# Designing a helical minibinder for an MmcQ/YjbR family protein

How can a small binder cover an oily patch while satisfying the polar groups around it? That is the problem posed by this site on an MmcQ/YjbR family DNA-binding protein from Clostridia. All structures and binding effects described here come from computation, not from measurement.

Target sequence: MNRQNVIEYIKGEFGVSEEHLWMSYPDYIVFRNGRNKKWFAVVMDVEKQKLGLNGTDRVDVINLKCDPMFIGSLRLNNGYLPAYHMSKDKWISVLLDGTVPENEIKDLIHFSYELIDKKR

Starting binder: NRREAKILTVLRILRLMLNGAIKQIAKKASSPGSSFSPKTIKKELEKAVKEAEKAAKKILKKLLR

Predicted structure:
């Protein structure tokens, strides 16, 4: 699942629009829950070096909210990394270069949305 | 059913946790100089299952309330 596929999936699945919140990073995209405005997905292009990977080329990632009890174990899987830019105890970075199966990315997107989608 | 969907999401995440733990155990068992025994593998698997169970209980309470 690549960057474009994940953006289209989130828009169609949750009925939300991408937001660009950083002038210095025009390609960074945030998705919010439409009811409570909380962030559940952030799409970025990041230098591999900043993700702790070898090389200086850039790779697309999605940051998803995750429970701290899961994050350590999930990062043992290929393509799961410590969150870039955001709290590493509440977020996880997932590579959008084809390393992670599409169904796993979709499951984590739903998990992130459910974690922030609270009824009143 | 929204409740069923939340349960399935948590179970699928638990599957990923266990996959990660299994891969790590396999790497340890195949590393040069590591102690490799069925008893050590069993102990590491039991630890991983216990952690997954603990996480599942916490998260399901959070999502199903």

The target's helices present hydrophobic M69, F70, L74, L76, L108, F111 and L115. Around them lie acidic D67, E104, D107, E114 and D117, and polar S73, N77 and N78. The 65-residue binder lays two helices across this surface, with I13 of the first helix and I59 of the second both reaching F70 and F111.

Throughout, residues numbered 65 or lower are the binder's, and higher numbers are the target's. Each trial is compared with the parent sequence, meaning the best design up to that point.

## R12Y + I13W + A56L + K62N

In the first helix, R12 forms a salt bridge with D107, and I13 nestles among F70, L74, D107, L108 and F111. In the second, A56 grazes F70 and K62 pairs with D67. Would swapping the parent sequence for this variant improve predicted binding?

No, it is a setback, and the complex cannot be modelled reliably. Removing two salt bridges and crowding a tryptophan into the central patch are plausible causes, but no single substitution can be blamed.

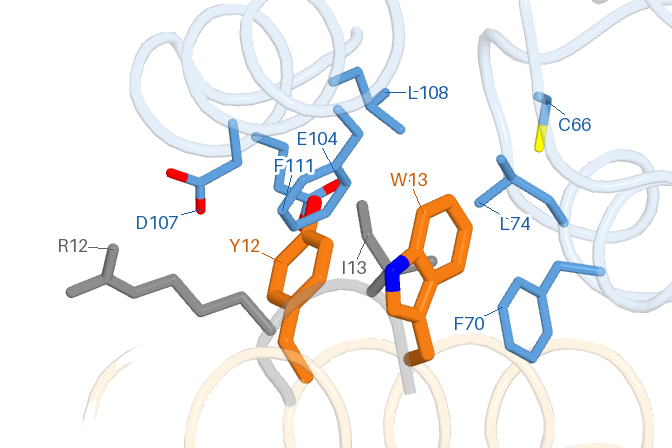
I13W and R12Y near target F70, L74, D107, L108 and F111, with old side chains gray, new ones orange and target residues blue. Here and below, any dashes link polar atoms that lie close in one sampled model; the discussion ignores those that don't recur across predictions.

## K54F

K54, in the second helix, rests against M69. Is phenylalanine worth having here?

Not for binding, where no real change is expected. F54 touches the same methionine and nothing new, so the ring seems to offer little beyond what lysine's carbon chain supplies. The parent sequence keeps K54.

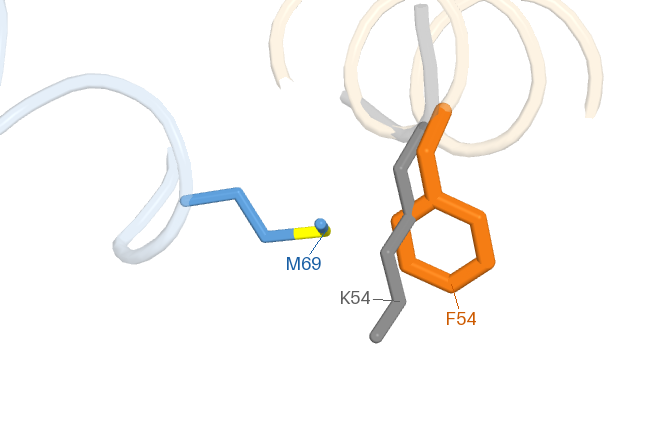
K54F beside target M69.

## A55I

Neighbouring A55 contacts M69 and F70. Is the A55I variant predicted to bind worse than the parent sequence?

No, it is about equivalent. I55 touches only M69, and the binder shifts. Gains, including a salt bridge from R15 to D107, come with losses, including I13's contacts with D107 and L108. The extra bulk appears to rearrange the interface without improving it, and A55 stays.

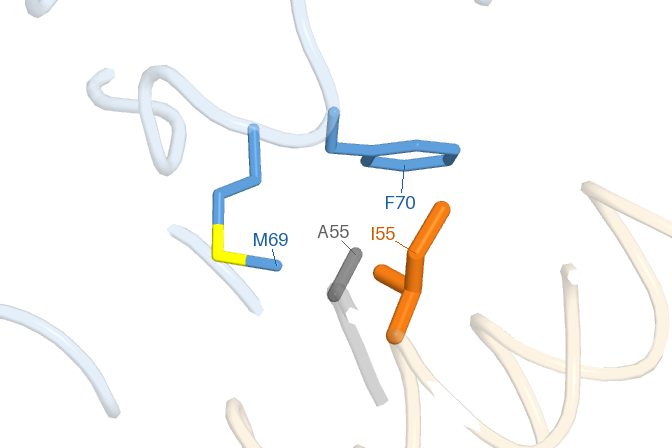
A55I with target M69 and F70.

## L16N

L16, in the first helix, lies against L74 and E104 and has a backbone hydrogen bond with N77. Would asparagine here improve the design?

No, predicted binding falls, and no dependable binding arrangement emerges. Despite the polar neighbours, this position probably needs a substantial hydrocarbon surface, which a small amide cannot provide.

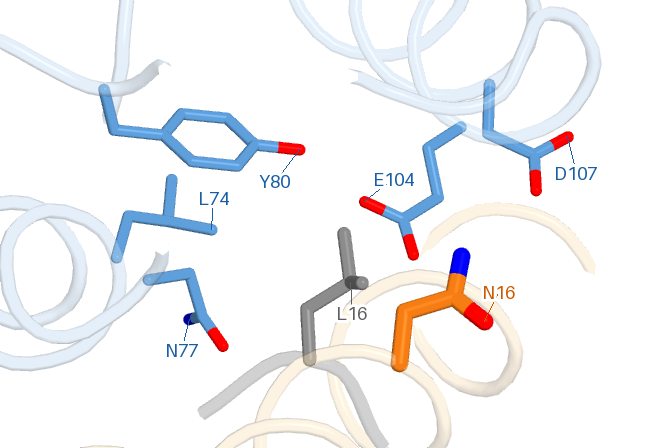
L16N among target L74, N77, Y80, E104 and D107.

## L63K

Near the end of the second helix, L63 contacts F111, E114 and L115. Is lysine worth putting in its place?

Probably not, since binding is predicted to weaken. The binder's placement becomes uncertain. Although E114 could offer a salt bridge, the likely cost is bringing a charge against the hydrophobic surface that leucine covers.

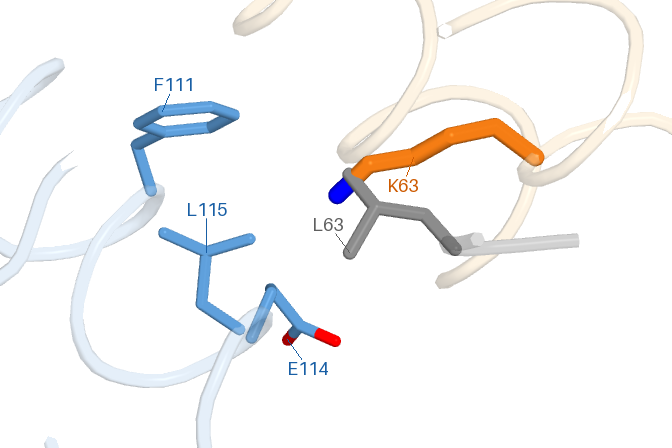
L63K near target F111, E114 and L115.

## L16K

This trial puts lysine where L16 meets L74, E104 and N77. Is the variant expected to bind worse than the parent sequence?

No, it comes out about level. K16 lies along L74, N77, Y80 and E104, keeps the backbone hydrogen bond and adds a salt bridge to E104. Its long carbon chain may stand in for leucine as asparagine cannot. The added charge brings no clear benefit, so L16 stays.

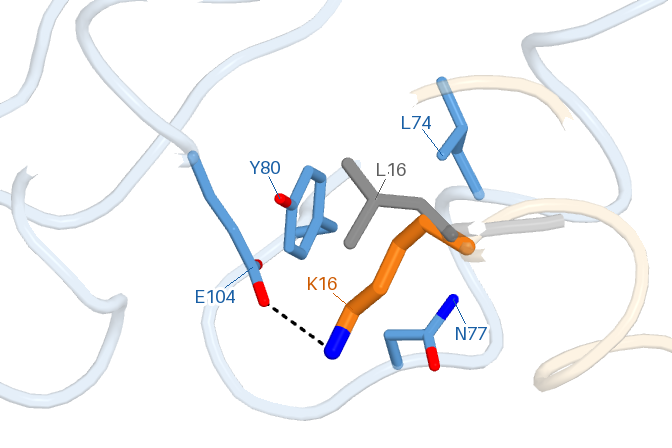
L16K with target L74, N77, Y80 and E104.

## N19R

One helical turn further on, N19 only brushes N77. Would replacing it with arginine improve predicted binding?

Yes, and by a large margin. R19 hydrogen-bonds to N77 and forms a salt bridge with E104. Its length and charged tip likely let it engage partners that asparagine cannot reach well. The contacts of L16 with L74 and of K54 with M69 drop away, while T9 gains H110. N19R joins the parent sequence.

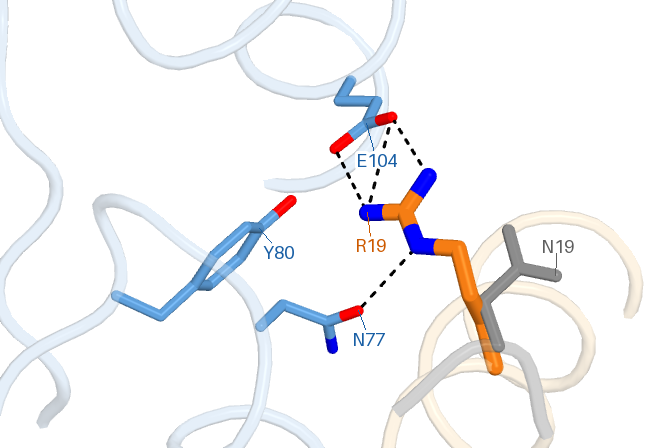
N19R near target N77, Y80 and E104.

## M17L

M17, in the first helix, sits against F70 and S73. Is a change to leucine worthwhile?

Probably not, as a loss of binding is predicted. L17 keeps F70 but trades S73 for L74, which L16 also regains. These contacts do not readily explain the loss, though flexible, unbranched methionine may fit this surface more closely.

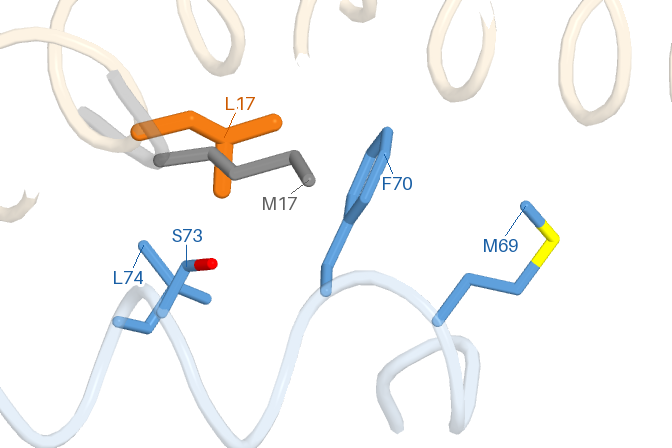
M17L beside target M69, F70, S73 and L74.

## V10A + L16V + R19H + K23V

All four positions are in the first helix. V10 skims F111, L16 contacts E104 and N77, R19 bonds to both of those, and K23 hydrogen-bonds to N78 and the backbone of L76. Is this variant predicted to bind worse than the parent sequence?

Yes, much worse, and modelling yields no trustworthy complex. Every side chain gets shorter, which probably dismantles the polar network around N77 and E104. The individual contributions cannot be separated.

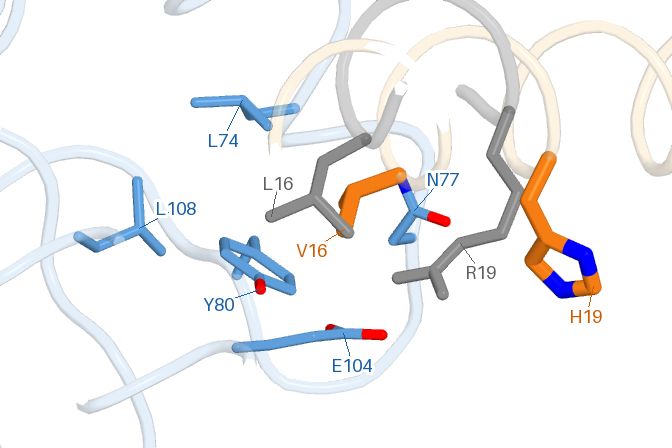
L16V and R19H with target L74, N77, Y80, E104 and L108.

## R12G

In the current parent sequence, R12 leans against D107. Would glycine serve the design better?

No, this is a predicted setback. G12 hardly reaches D107, and new contacts from L16 to L74 and L63 to F111 do not compensate. Glycine removes a positive charge near an acid and tends to destabilize helices, and either effect could contribute.

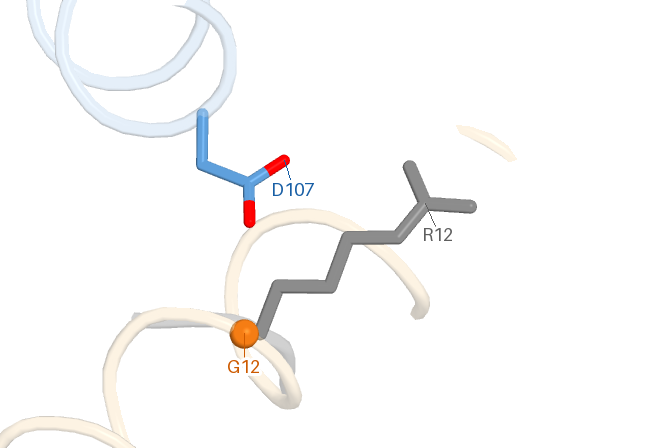
R12G opposite target D107.

## L63D

L63 now touches E114 and L115. Is aspartate worth trying here?

Probably not, for a steep fall in binding is predicted, with no reliable placement of the binder. As with lysine, the loss of leucine's hydrophobic surface is a likely cause. Aspartate may also be repelled by E114.

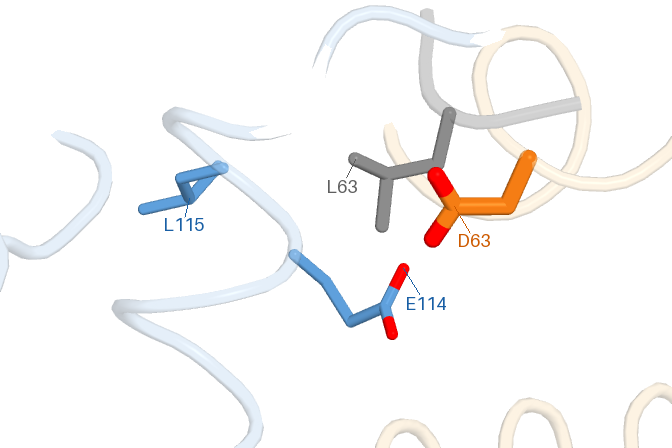
L63D near target E114 and L115.

## L16S

Serine replaces L16, which contacts E104 and has its backbone hydrogen bond with N77. Is the variant expected to bind worse than the parent sequence?

Yes, far worse. The modelled complex is too uncertain to interpret. Like the asparagine result, this suggests that a short polar side chain leaves too little hydrocarbon against the target.

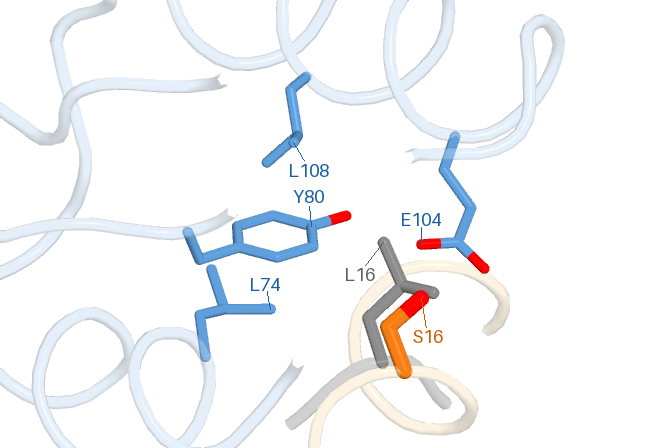
L16S amid target L74, Y80, E104 and L108.

## A21D

A21, in the first helix, makes only glancing contact with S73 and L76. Would swapping in aspartate improve predicted binding?

Yes, it is a large improvement. D21 hydrogen-bonds to S73, and hydrophobic contacts appear from I13 to L74, L14 to F70 and I59 to L115. The carboxylate suits serine's hydroxyl and may help seat both helices, even on a site with so many acids of its own. A21D is carried forward.

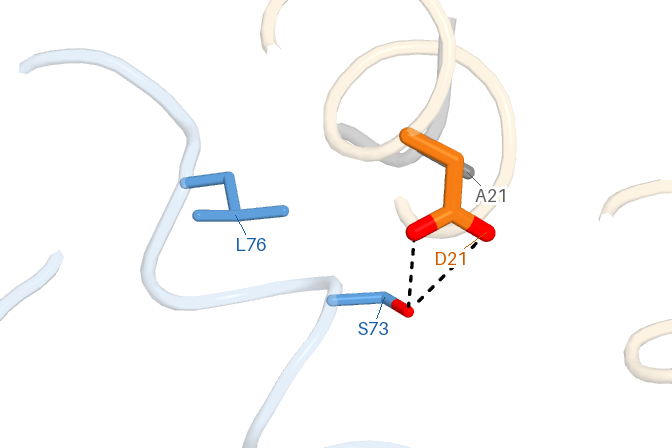
A21D with target S73 and L76.

## K23Q

K23 donates a hydrogen bond to the backbone of L76. Is glutamine worth having instead?

Not for binding, which is expected to stay much the same. Q23 loses that bond and only grazes L76 and N77. Elsewhere, K58 pairs with D67, K62 approaches the like-charged K118, and I59 leaves L115. The lysine's bond seems dispensable, but without a gain K23 remains.

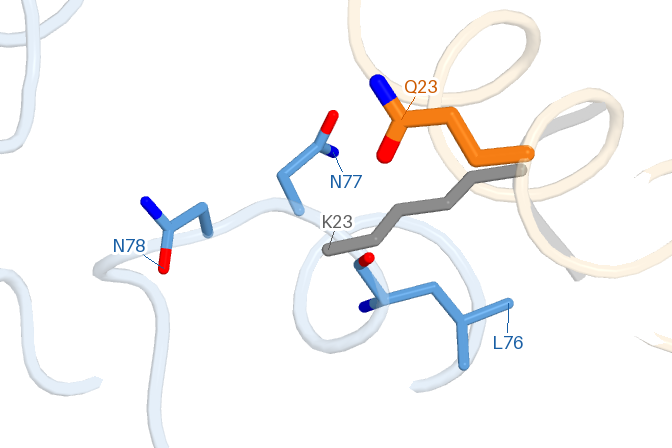
K23Q near target L76, N77 and N78.

## L16I

L16 still touches E104 and has its backbone bond with N77. Is the isoleucine variant predicted to bind worse than the parent sequence?

No, the two are roughly equal. I16 keeps both interactions and adds L74 and Y80, while K6 forms a salt bridge with E114. Isoleucine apparently meets the same need for hydrocarbon bulk as leucine. The parent sequence is unchanged.

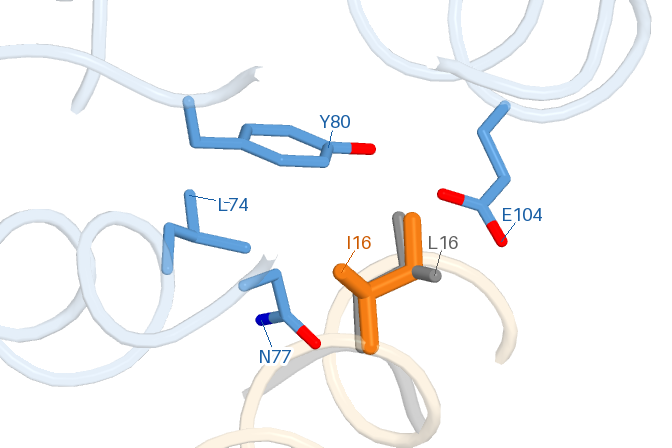
L16I among target L74, N77, Y80 and E104.

## T9I

T9, early in the first helix, lies against H110 and F111. Would isoleucine improve predicted binding?

No, it is a sideways move. I9 keeps both contacts and adds D107, while I59 loses L115. Both side chains branch at the beta carbon and may fill this space similarly. T9 is retained.

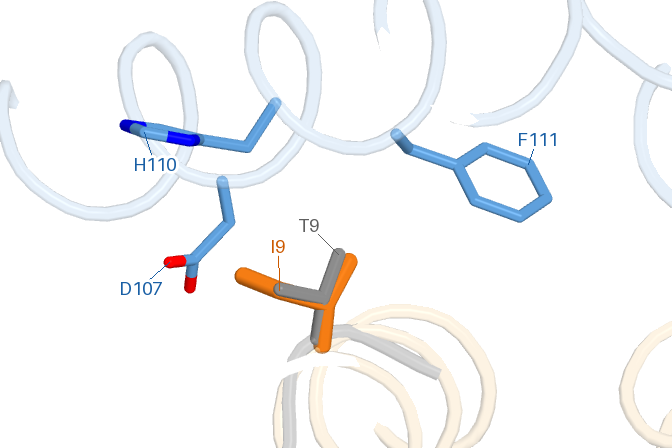
T9I with target D107, H110 and F111.

## T9I + L16I + I59V + R65Q

T9 contacts H110 and F111, and L16 contacts E104 and N77. In the second helix, I59 touches D67, F70, F111 and L115, while terminal R65 just reaches K118. Is this combination worth adopting?

Probably, yes, as a gain in binding is predicted. I9 keeps threonine's partners, I16 adds L74 and Y80, V59 gives up only L115, and Q65 has no lasting target contact. K6 pairs with E114 and L63 regains F111, while L14 loses F70 and K23 loses its bond to L76.

T9I and L16I are each neutral alone, so the gain may come from the other substitutions or from the combination. A smaller residue at 59 might ease the fit, and removing R65 might relieve repulsion from K118, but neither is tested separately. All four are kept.

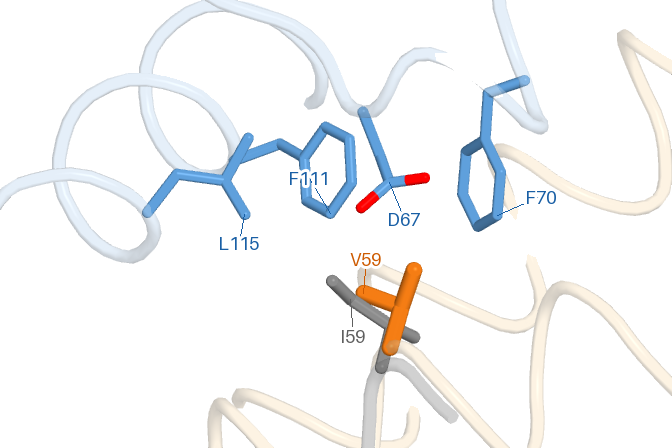
I59V with target D67, F70, F111 and L115.

## The resulting design

The best design overall carries T9I + L16I + N19R + A21D + I59V + R65Q. It is predicted to bind far better than the starting binder, through a confidently modelled interface.

Final binder: NRREAKILIVLRILRIMLRGDIKQIAKKASSPGSSFSPKTIKKELEKAVKEAEKAAKKVLKKLLQ

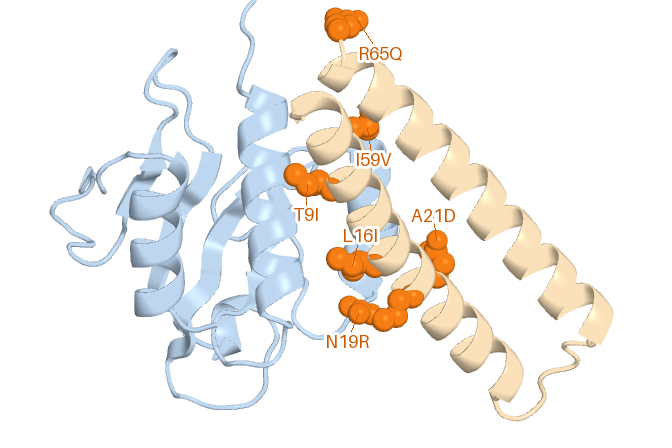
The whole final complex, with the target pale blue, the binder pale orange and the side chains that differ from the start as orange spheres.

## What this target wants from a binder

The predictions favor a hydrophobic centre, with binder I13, M17, V59 and L63 covering the patch formed by target F70, L74, L108, F111 and L115. Methionine is preferred to leucine at 17. Position 16 needs a sizeable carbon chain, and leucine, isoleucine and lysine all serve. Extra hydrophobic bulk at 9, 54 or 55 brings no predicted gain on its own.

The clearest predicted gains come from polar side chains at the rim: arginine at 19 for target N77 and E104, and aspartate at 21 for S73. In the final model, binder R2 and K6 also pair with E114, R12 with D107, and K62 with D67.

The predictions argue against short polar residues at 16, a charge of either sign at 63, glycine at 12, and shortening several of the side chains that face N77 and E104 at once.